The starting design is an antibody Fv whose heavy-chain and light-chain loops sit across a patch of strands and loops on the gliding motility protein GldH from Cytophagales.

Target: MFLLFGLFSCDRSRIFEEYRALDSKTWNVQDTISFEFPYPIEDGETILGIRYNQDYEYRNLYVRYFLKDSLGNNIENQLLEIPLFESTSGKPIGKGYGSTFTKYDTIPLVTQEKFHSIQFLQYMRIDDLVGIEAVGVKKVKR

Starting design: VH: EVTLKESGPALVKPTQTLTLTCTFSGFSLDDKDMGLGWIRQPPGKALEWLANIDYKDKKYYNPSLKNRLTISKDTSKNQVVLTMTNMDPVDTATYYCARIHLRDFDVWGQGTMVTVSS VL: DIQMTQSPSSLSASVGDRVTITCLASEDLRVFLAWYQQKPGKAPKLLIYAANDLESGVPSRFSGSGSGTDYTLTISSLQPEDFATYYCQQALSSSPTFGGGTKVEIK

Backbone model:
């Protein structure tokens, strides 16, 4: 399929959305989860999606993200704290059915530079983090 | 406020076993985000990590010293204990306990000086 | 074991100088790196975690940077209270290791 889609698209509001399923529902500390965008979208929000289940033993998930330019240079990286279970009730904060939940969080980006990819690492105290089923990213134009 | 305090003997003879206790307050080792570690520093020398323990009682030891180290916790007393066997004069150091948040030693005790000599 | 090589081992600088301390790791740390300040006779104090995040209460003149195997602590305008020894520490493995330290002396 060729560029005619892009030319006619009202895809100026185009939403990028991709997920990476994690093998054995486990996120190893050395596993980098990477997403490359087909073209830079500088406006709008970048949203992290976490799919997790009841085997996750912690209330929070700490994630480090890395923004990269078209040459692979680091633009920005920051640590995020992602609440997954309520502190008082222990109920999942994400939405889902059964024992699997998905939570979306807008990433509070500091830079206004265009970026071409984003990478995620888990920053938990444990090397093999059980209970994370997928990591995703969504771009929403506003 | 988070505090940690090391206690144990100031003087140990060669070949004896050192037992150090870290008494802490202001946090719990039942908190899934928390752990506790021991680090030592010989006079005028760099820091050397010894052992960590986490909320699940998972234990980690410096590979060069693992035959000599034992770490344990008593969460009901807010204490962690380090035992080091077969002490030698080269083990003379200030011994610190420190809280681990995520993977970093974010709060340290004041340290206790342990001298190993005849 | 992940080996940490810290340089320089010591330096002297004047108040107001920009000071840079380097930490090299034997393998990619993926920004799992912390910096500590230790004043004489005191316990170490966490300054920076995750390579570039300041611990609460740490002055903004301290900054961290780097990725992969190469990491840097910078003091943008050295103050008299910054006389101390600085240590890096890899936080990637379950067996953390420290650099050899950098002693910063104020002229």
């Amino acid at each position: 399929m060729f560029l005619l889609f892009g030319l006619f698209s009202c895809d100026r509001s185009r939403i990028f959305e991709e997920y990476r399923a994690l093998d054995s529902k486990t996120w190893n500390v050395q596993d980098t989860i990477s997403f490359e965008f087909p073209y830079p979208i500088e406006d709008g929000e970048t949203i992290l999606g976490i799919r997790y289940n009841q085997d996750y033993e912690y209330r929070n998930l700490y994630v480090r993200y890395f923004l990269k330019d078209s040459l692979g240079n680091n633009i920005e990286n920051q640590l995020l704290e992602i609440p997954l279970f309520e502190s008082t009730s222990g109920k999942p904060i994400g939405k889902g059915y059964g024992s699997t939940f998905t939570k979306y969080d807008t990433i509070p980006l500091v830079t206004q530079e265009k970026f071409h990819s984003i990478q995620f690492l888990q920053y938990m105290r444990i090397d093999d983090l059980v209970g994370i089923e997928a990591v995703g990213v969504k771009k929403v134009k506003r | 406020e988070v505090t940690l305090k090391e206690s144990g003997p100031a003087l140990v003879k060669p070949t004896q076993t050192l037992t150090l206790t870290c008494t802490f307050s202001g946090f719990s080792l039942d908190d899934k985000d928390m752990g506790l570690g021991w680090i030592r520093q010989p006079p005028g020398k760099a820091l050397e990590w010894l052992a960590n323990i986490d909320y699940k009682d998972k234990k980690y030891y410096n590979p060069s010293l693992k035959n000599r180290l034992t770490i344990s916790k008593d969460t009901s007393k807010n204490q962690v204990v380090l035992t080091m066997t077969n002490m030698d004069p080269v083990d003379t150091a200030t011994y610190y306990c420190a809280r681990i948040h995520l993977r970093d030693f974010d709060v340290w005790g004041q340290g206790t000086m342990v001298t190993v000599s005849s | 074991d992940i080996q940490m090589t810290q340089s320089p081992s010591s330096l002297s600088a004047s108040v107001g100088d920009r000071v840079t301390i380097t930490c090299l790791a034997s393998e990619d740390l993926r920004v799992f790196l912390a910096w500590y300040q230790q004043k004489p006779g005191k316990a170490p104090k966490l300054l920076i975690y995750a390579a570039n995040d300041l611990e609460s209460g740490v002055p903004s003149r301290f900054s961290g940077s780097g990725s992969g195997t190469d990491y840097t602590l910078t003091i943008s305008s050295l103050q008299p209270e910054d006389f101390a020894t600085y240590y890096c520490q890899q936080a990637l493995s379950s067996s953390p290791t420290f650099g050899g330290g950098t002693k910063v002396e104020i002229k």

All structures and outcomes here are computed predictions, and real binding may differ. Numbering is sequential along each chain rather than by an antibody scheme, and residues without a heavy-chain or light-chain label belong to the target.

The heavy chain meets Glu57, Tyr58, Tyr62 and the stretch from Tyr123 to Asp127. The light chain shares Tyr123 and covers Val29, Gln30, Arg64 and Phe66. Each trial modifies the incumbent, the best design so far.

## Trial 1

Would heavy-chain L102D be a step backward? Yes, predicted binding worsens greatly. The CDR-H3 leucine lies against Tyr62 and Tyr123, whereas the aspartate variant cannot be placed reliably. A small, charged side chain probably suits these aromatic rings poorly.

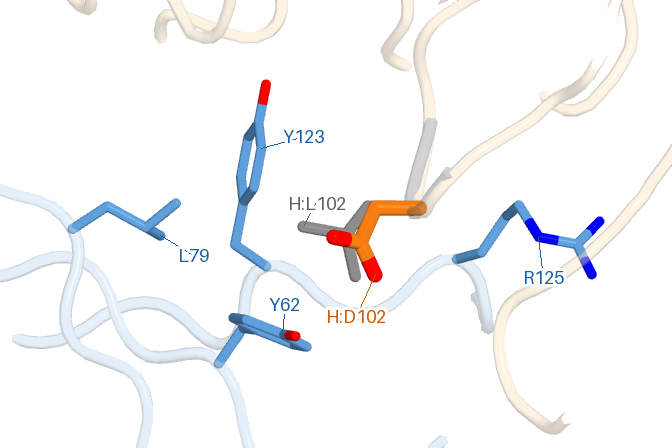
Heavy-chain L102D near Tyr62 and Tyr123, with the old side chain gray, the new one orange and target residues blue. Here and below, any dashes link polar atoms that lie close in one sampled model; the text follows the consensus of the predictions, so the two can differ.

## Trial 2

Would the heavy-chain R103F variant outcompete the incumbent? No, it is predicted to lose badly. The CDR-H3 arginine hydrogen-bonds to the Met124 backbone, rests against Arg125 and forms a salt bridge with Asp127. The variant's position is uncertain, but phenylalanine can supply neither polar interaction, a likely reason for the loss.

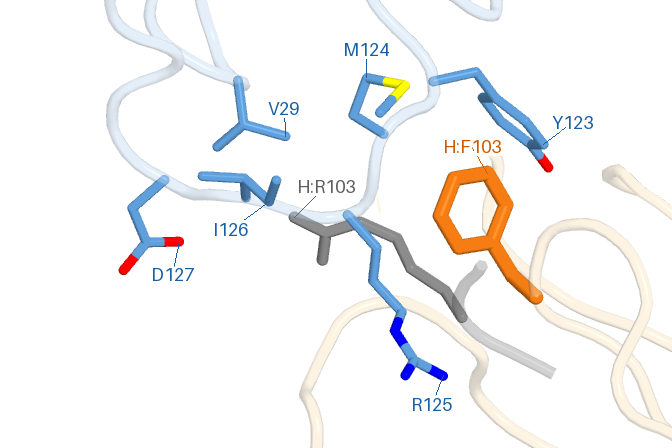
Heavy-chain R103F near Met124, Arg125 and Asp127.

## Trial 3

Imagine a binder differing from the incumbent only by light-chain A50R. How would its affinity compare? It is predicted to be far lower. The CDR-L2 alanine nestles against Arg64 and Tyr123, and its backbone hydrogen-bonds to both. No dependable arrangement emerges with arginine, which may crowd this spot and repel Arg64.

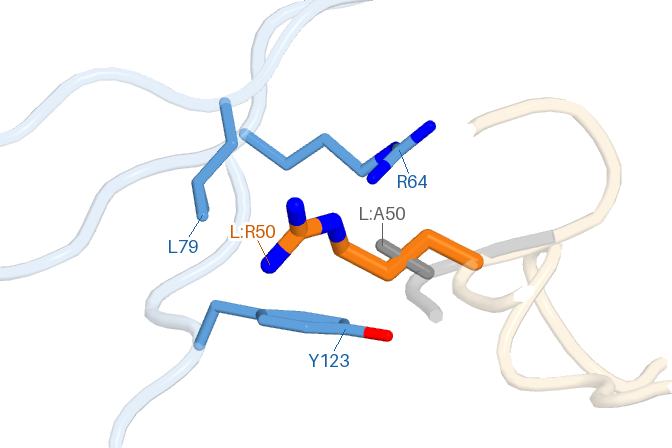
Light-chain A50R near Arg64, Leu79 and Tyr123.

## Trial 4

True or false: heavy-chain M34E and Y55V with light-chain F32W make a weaker binder. True, predicted binding weakens. The methionine only grazes Arg125, the tyrosine hydrogen-bonds to Glu57 and leans on Tyr58, and the phenylalanine contacts Val29 and Tyr123. Valine lacks the tyrosine's ring and hydroxyl, and tryptophan may be too bulky, but the new complex is uncertain and no single mutation can be blamed.

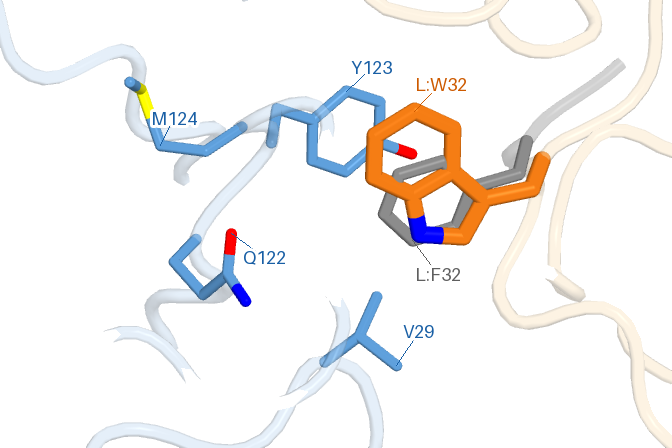
Light-chain F32W near Val29 and Tyr123.

## Trial 5

Would light-chain F32L set this binder back? Yes, modelled binding worsens. The CDR-L1 phenylalanine meets Val29 and Tyr123, while the leucine variant has no trustworthy placement. Since leucine is also hydrophobic, the ring's size and flat shape probably matter.

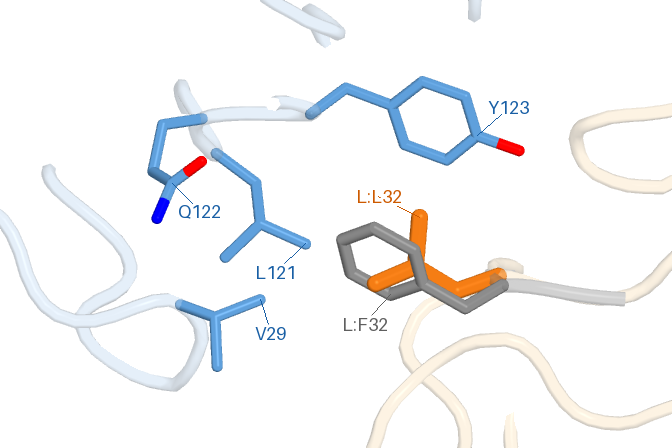
Light-chain F32L near Val29, Leu121 and Tyr123.

## Trial 6

Would the light-chain R30T variant outcompete the incumbent? Plausibly not; they are predicted to be evenly matched. The CDR-L1 arginine hydrogen-bonds to Thr32 and the Gln30 backbone and contacts Leu121. Threonine loses Thr32 but still bonds to Gln30 and touches Leu121, which may be enough. The starting design remains the incumbent.

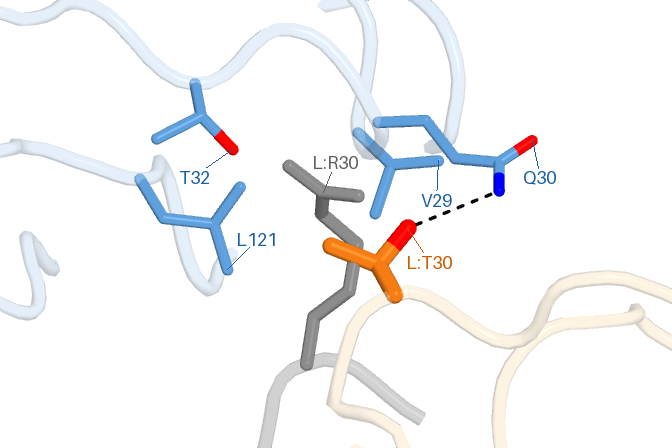
Light-chain R30T near Gln30, Thr32 and Leu121.

## Trial 7

Imagine changing only heavy-chain K32E. How would affinity compare? It is predicted to be higher, and the mutation is kept. The CDR-H1 lysine lies along Glu57 and Tyr58, bonding to the Glu57 backbone. Glutamate lies along Tyr58 and Arg59 and bonds to the backbones of Arg59 and Asn60, while its own backbone still holds Arg125. A carboxylate is a good partner for backbone amides, which may outweigh losses elsewhere, including the salt bridge from heavy-chain Lys56 to target Glu57.

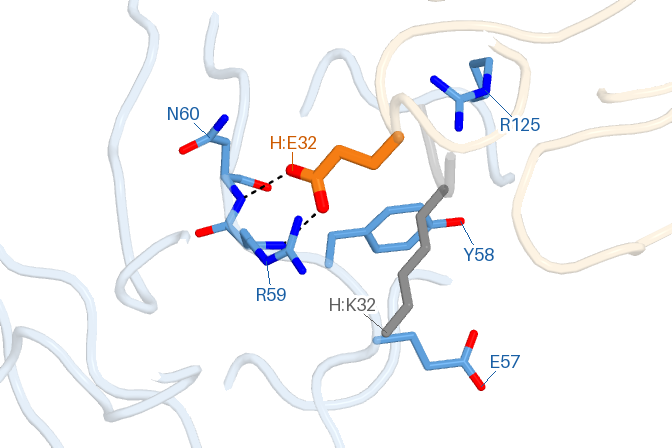
Heavy-chain K32E near Glu57, Tyr58, Arg59 and Asn60.

## Trial 8

True or false: light-chain P96R weakens binding. False, predicted binding strengthens, and the mutation joins the incumbent. Neither residue at this CDR-L3 position touches the target consistently, so direct contacts do not explain the gain. The effect may be indirect: heavy-chain Asp54 and Ile100 now meet target Arg125, while heavy-chain Arg103 shifts its packing to target Tyr123.

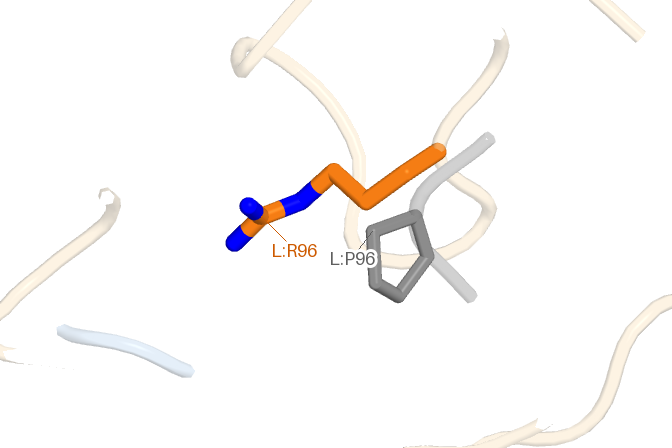
Light-chain P96R, with no target residue close enough to draw.

## Trial 9

Would heavy-chain E32S be a step backward? Yes, predicted binding falls sharply. In the incumbent, the glutamate adds a salt bridge with Arg59 to its earlier contacts. Serine keeps only the backbone bond to Arg125, presumably lacking the reach and charge to engage the loop around Arg59.

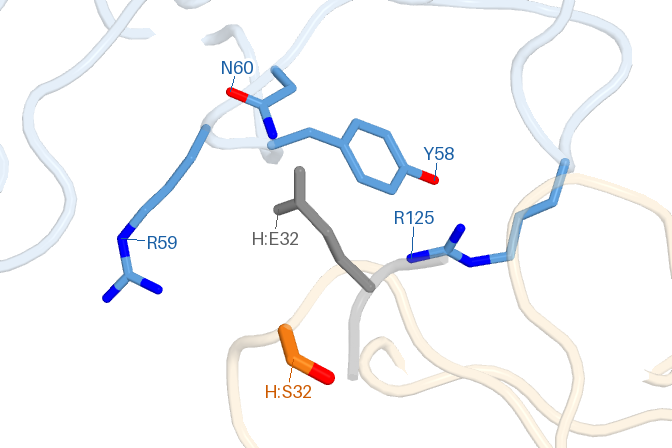
Heavy-chain E32S near Tyr58, Arg59, Asn60 and Arg125.

## Trial 10

Would a variant with heavy-chain D54R and I100A plus light-chain A50G outcompete the incumbent? No, it is expected to lose by a wide margin. Replacing the CDR-H2 aspartate removes a hydrogen bond to Tyr58 and puts a positive charge against Arg125. Shortening the CDR-H3 isoleucine removes its contact with Arg125. The light-chain glycine, like the incumbent's alanine, only brushes the target. Poorer surroundings for Arg125 are a plausible cause, though the mutations' effects cannot be separated.

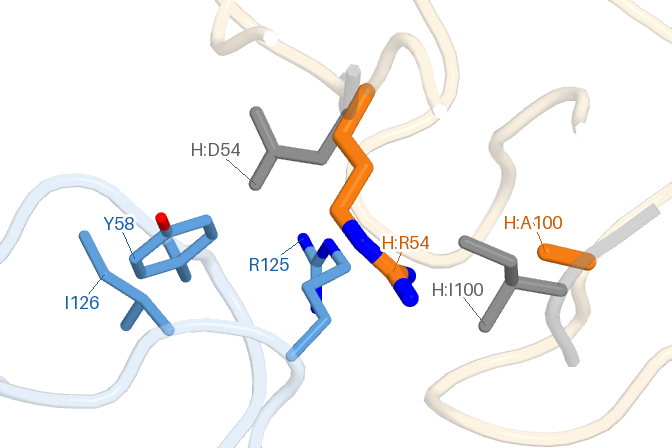
Heavy-chain D54R and I100A near Tyr58, Arg125 and Ile126.

## Trial 11

Imagine the incumbent with just heavy-chain D104M. How would its affinity compare? The computed affinity is much lower. The CDR-H3 aspartate hydrogen-bonds to Tyr123, which methionine scarcely reaches. Heavy-chain Asp54 and Ile100 also lose their packing against target Arg125, suggesting that this bond helps align the wider interface.

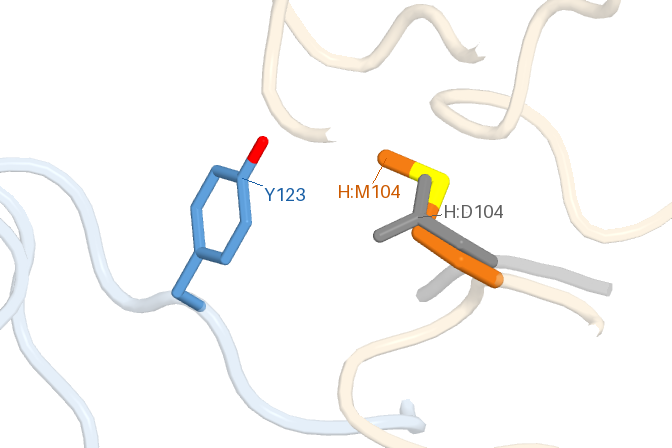
Heavy-chain D104M near Tyr123.

## Trial 12

True or false: heavy-chain G35A makes a weaker binder. False; predicted binding barely shifts, and the incumbent stays. The CDR-H1 glycine hardly meets Arg125, whereas alanine rests against it. Heavy-chain Ile100 loses its own contact with that arginine, so the changes may cancel.

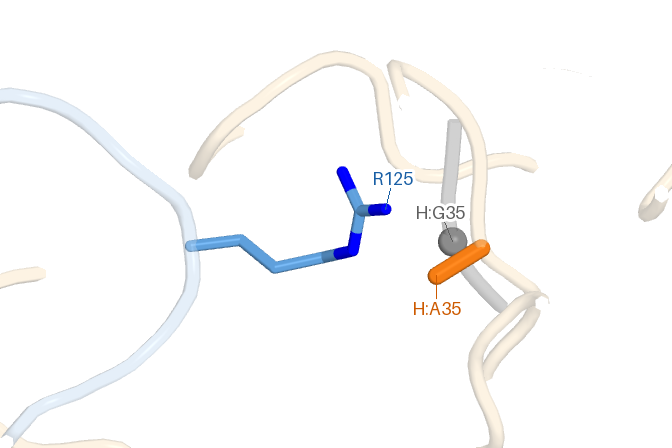
Heavy-chain G35A near Arg125.

## Trial 13

Would heavy-chain D33Q and G35A with light-chain V31I be a step backward? No, they are a predicted step forward, and all are kept. Glutamine preserves the aspartate's contacts with Tyr62 and Arg125, alanine again settles against Arg125, and isoleucine meets Phe66 as valine does. Nearby, heavy-chain Glu32 gains a hydrogen bond to the target's Asn60 side chain. Removing a negative charge near Glu81 may help, but no mutation earns sole credit, and G35A alone makes little difference.

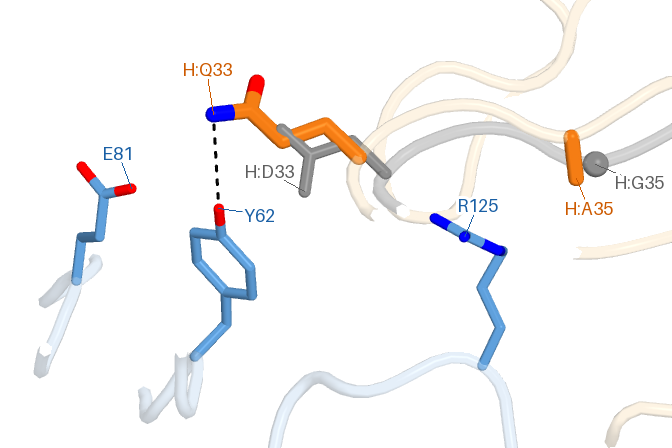
Heavy-chain D33Q and G35A near Tyr62, Glu81 and Arg125.

## Trial 14

Would the light-chain D53T variant outcompete the incumbent? No, it is predicted to lose. The CDR-L2 aspartate forms a salt bridge with Arg64, while neutral threonine makes no lasting contact. Losing that charge pair is the likely cost.

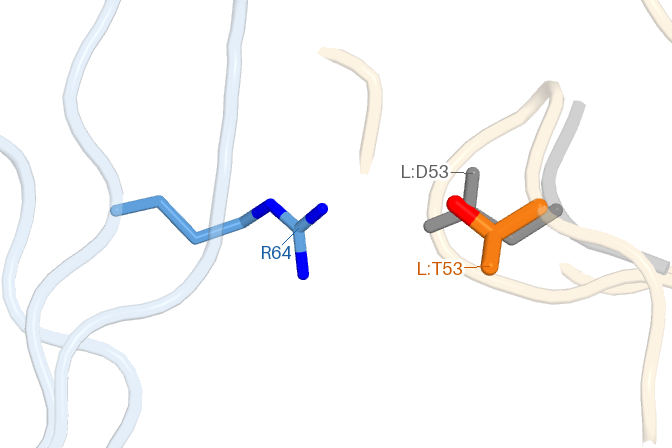
Light-chain D53T near Arg64.

## What the target wants

The best design carries heavy-chain K32E, D33Q and G35A with light-chain V31I and P96R. It is predicted to bind far better than the start, with moderate confidence in its modelled interface.

Final design: VH: EVTLKESGPALVKPTQTLTLTCTFSGFSLDDEQMALGWIRQPPGKALEWLANIDYKDKKYYNPSLKNRLTISKDTSKNQVVLTMTNMDPVDTATYYCARIHLRDFDVWGQGTMVTVSS VL: DIQMTQSPSSLSASVGDRVTITCLASEDLRIFLAWYQQKPGKAPKLLIYAANDLESGVPSRFSGSGSGTDYTLTISSLQPEDFATYYCQQALSSSRTFGGGTKVEIK

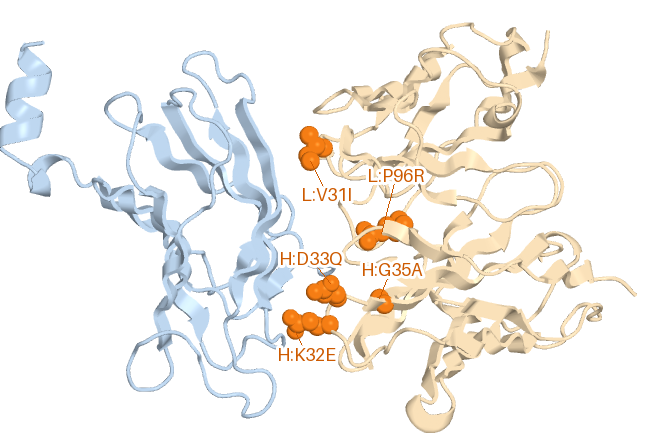
The final complex, with the target pale blue, the binder pale orange and the mutated side chains as orange spheres.

The predictions favor acidic side chains facing the target's arginines: heavy-chain Glu32 at the Arg59 loop, light-chain Asp53 at Arg64 and, less certainly, heavy-chain Asp54 at Arg125. Around target Tyr123, they favor hydrophobic heavy-chain Leu102 and aromatic light-chain Phe32, with heavy-chain Arg103 and Asp104 supplying hydrogen bonds. Light-chain Arg96 is favored without steady contact, and heavy-chain Gln33 and Ala35 with light-chain Ile31 are supported as a set. Light-chain position 30 accepts either arginine or threonine.

The predictions argue against putting an acid at heavy-chain position 102, placing a bulky positive residue beside target Arg64, or trading the charged contacts at heavy-chain positions 32, 103 and 104 for short or nonpolar side chains.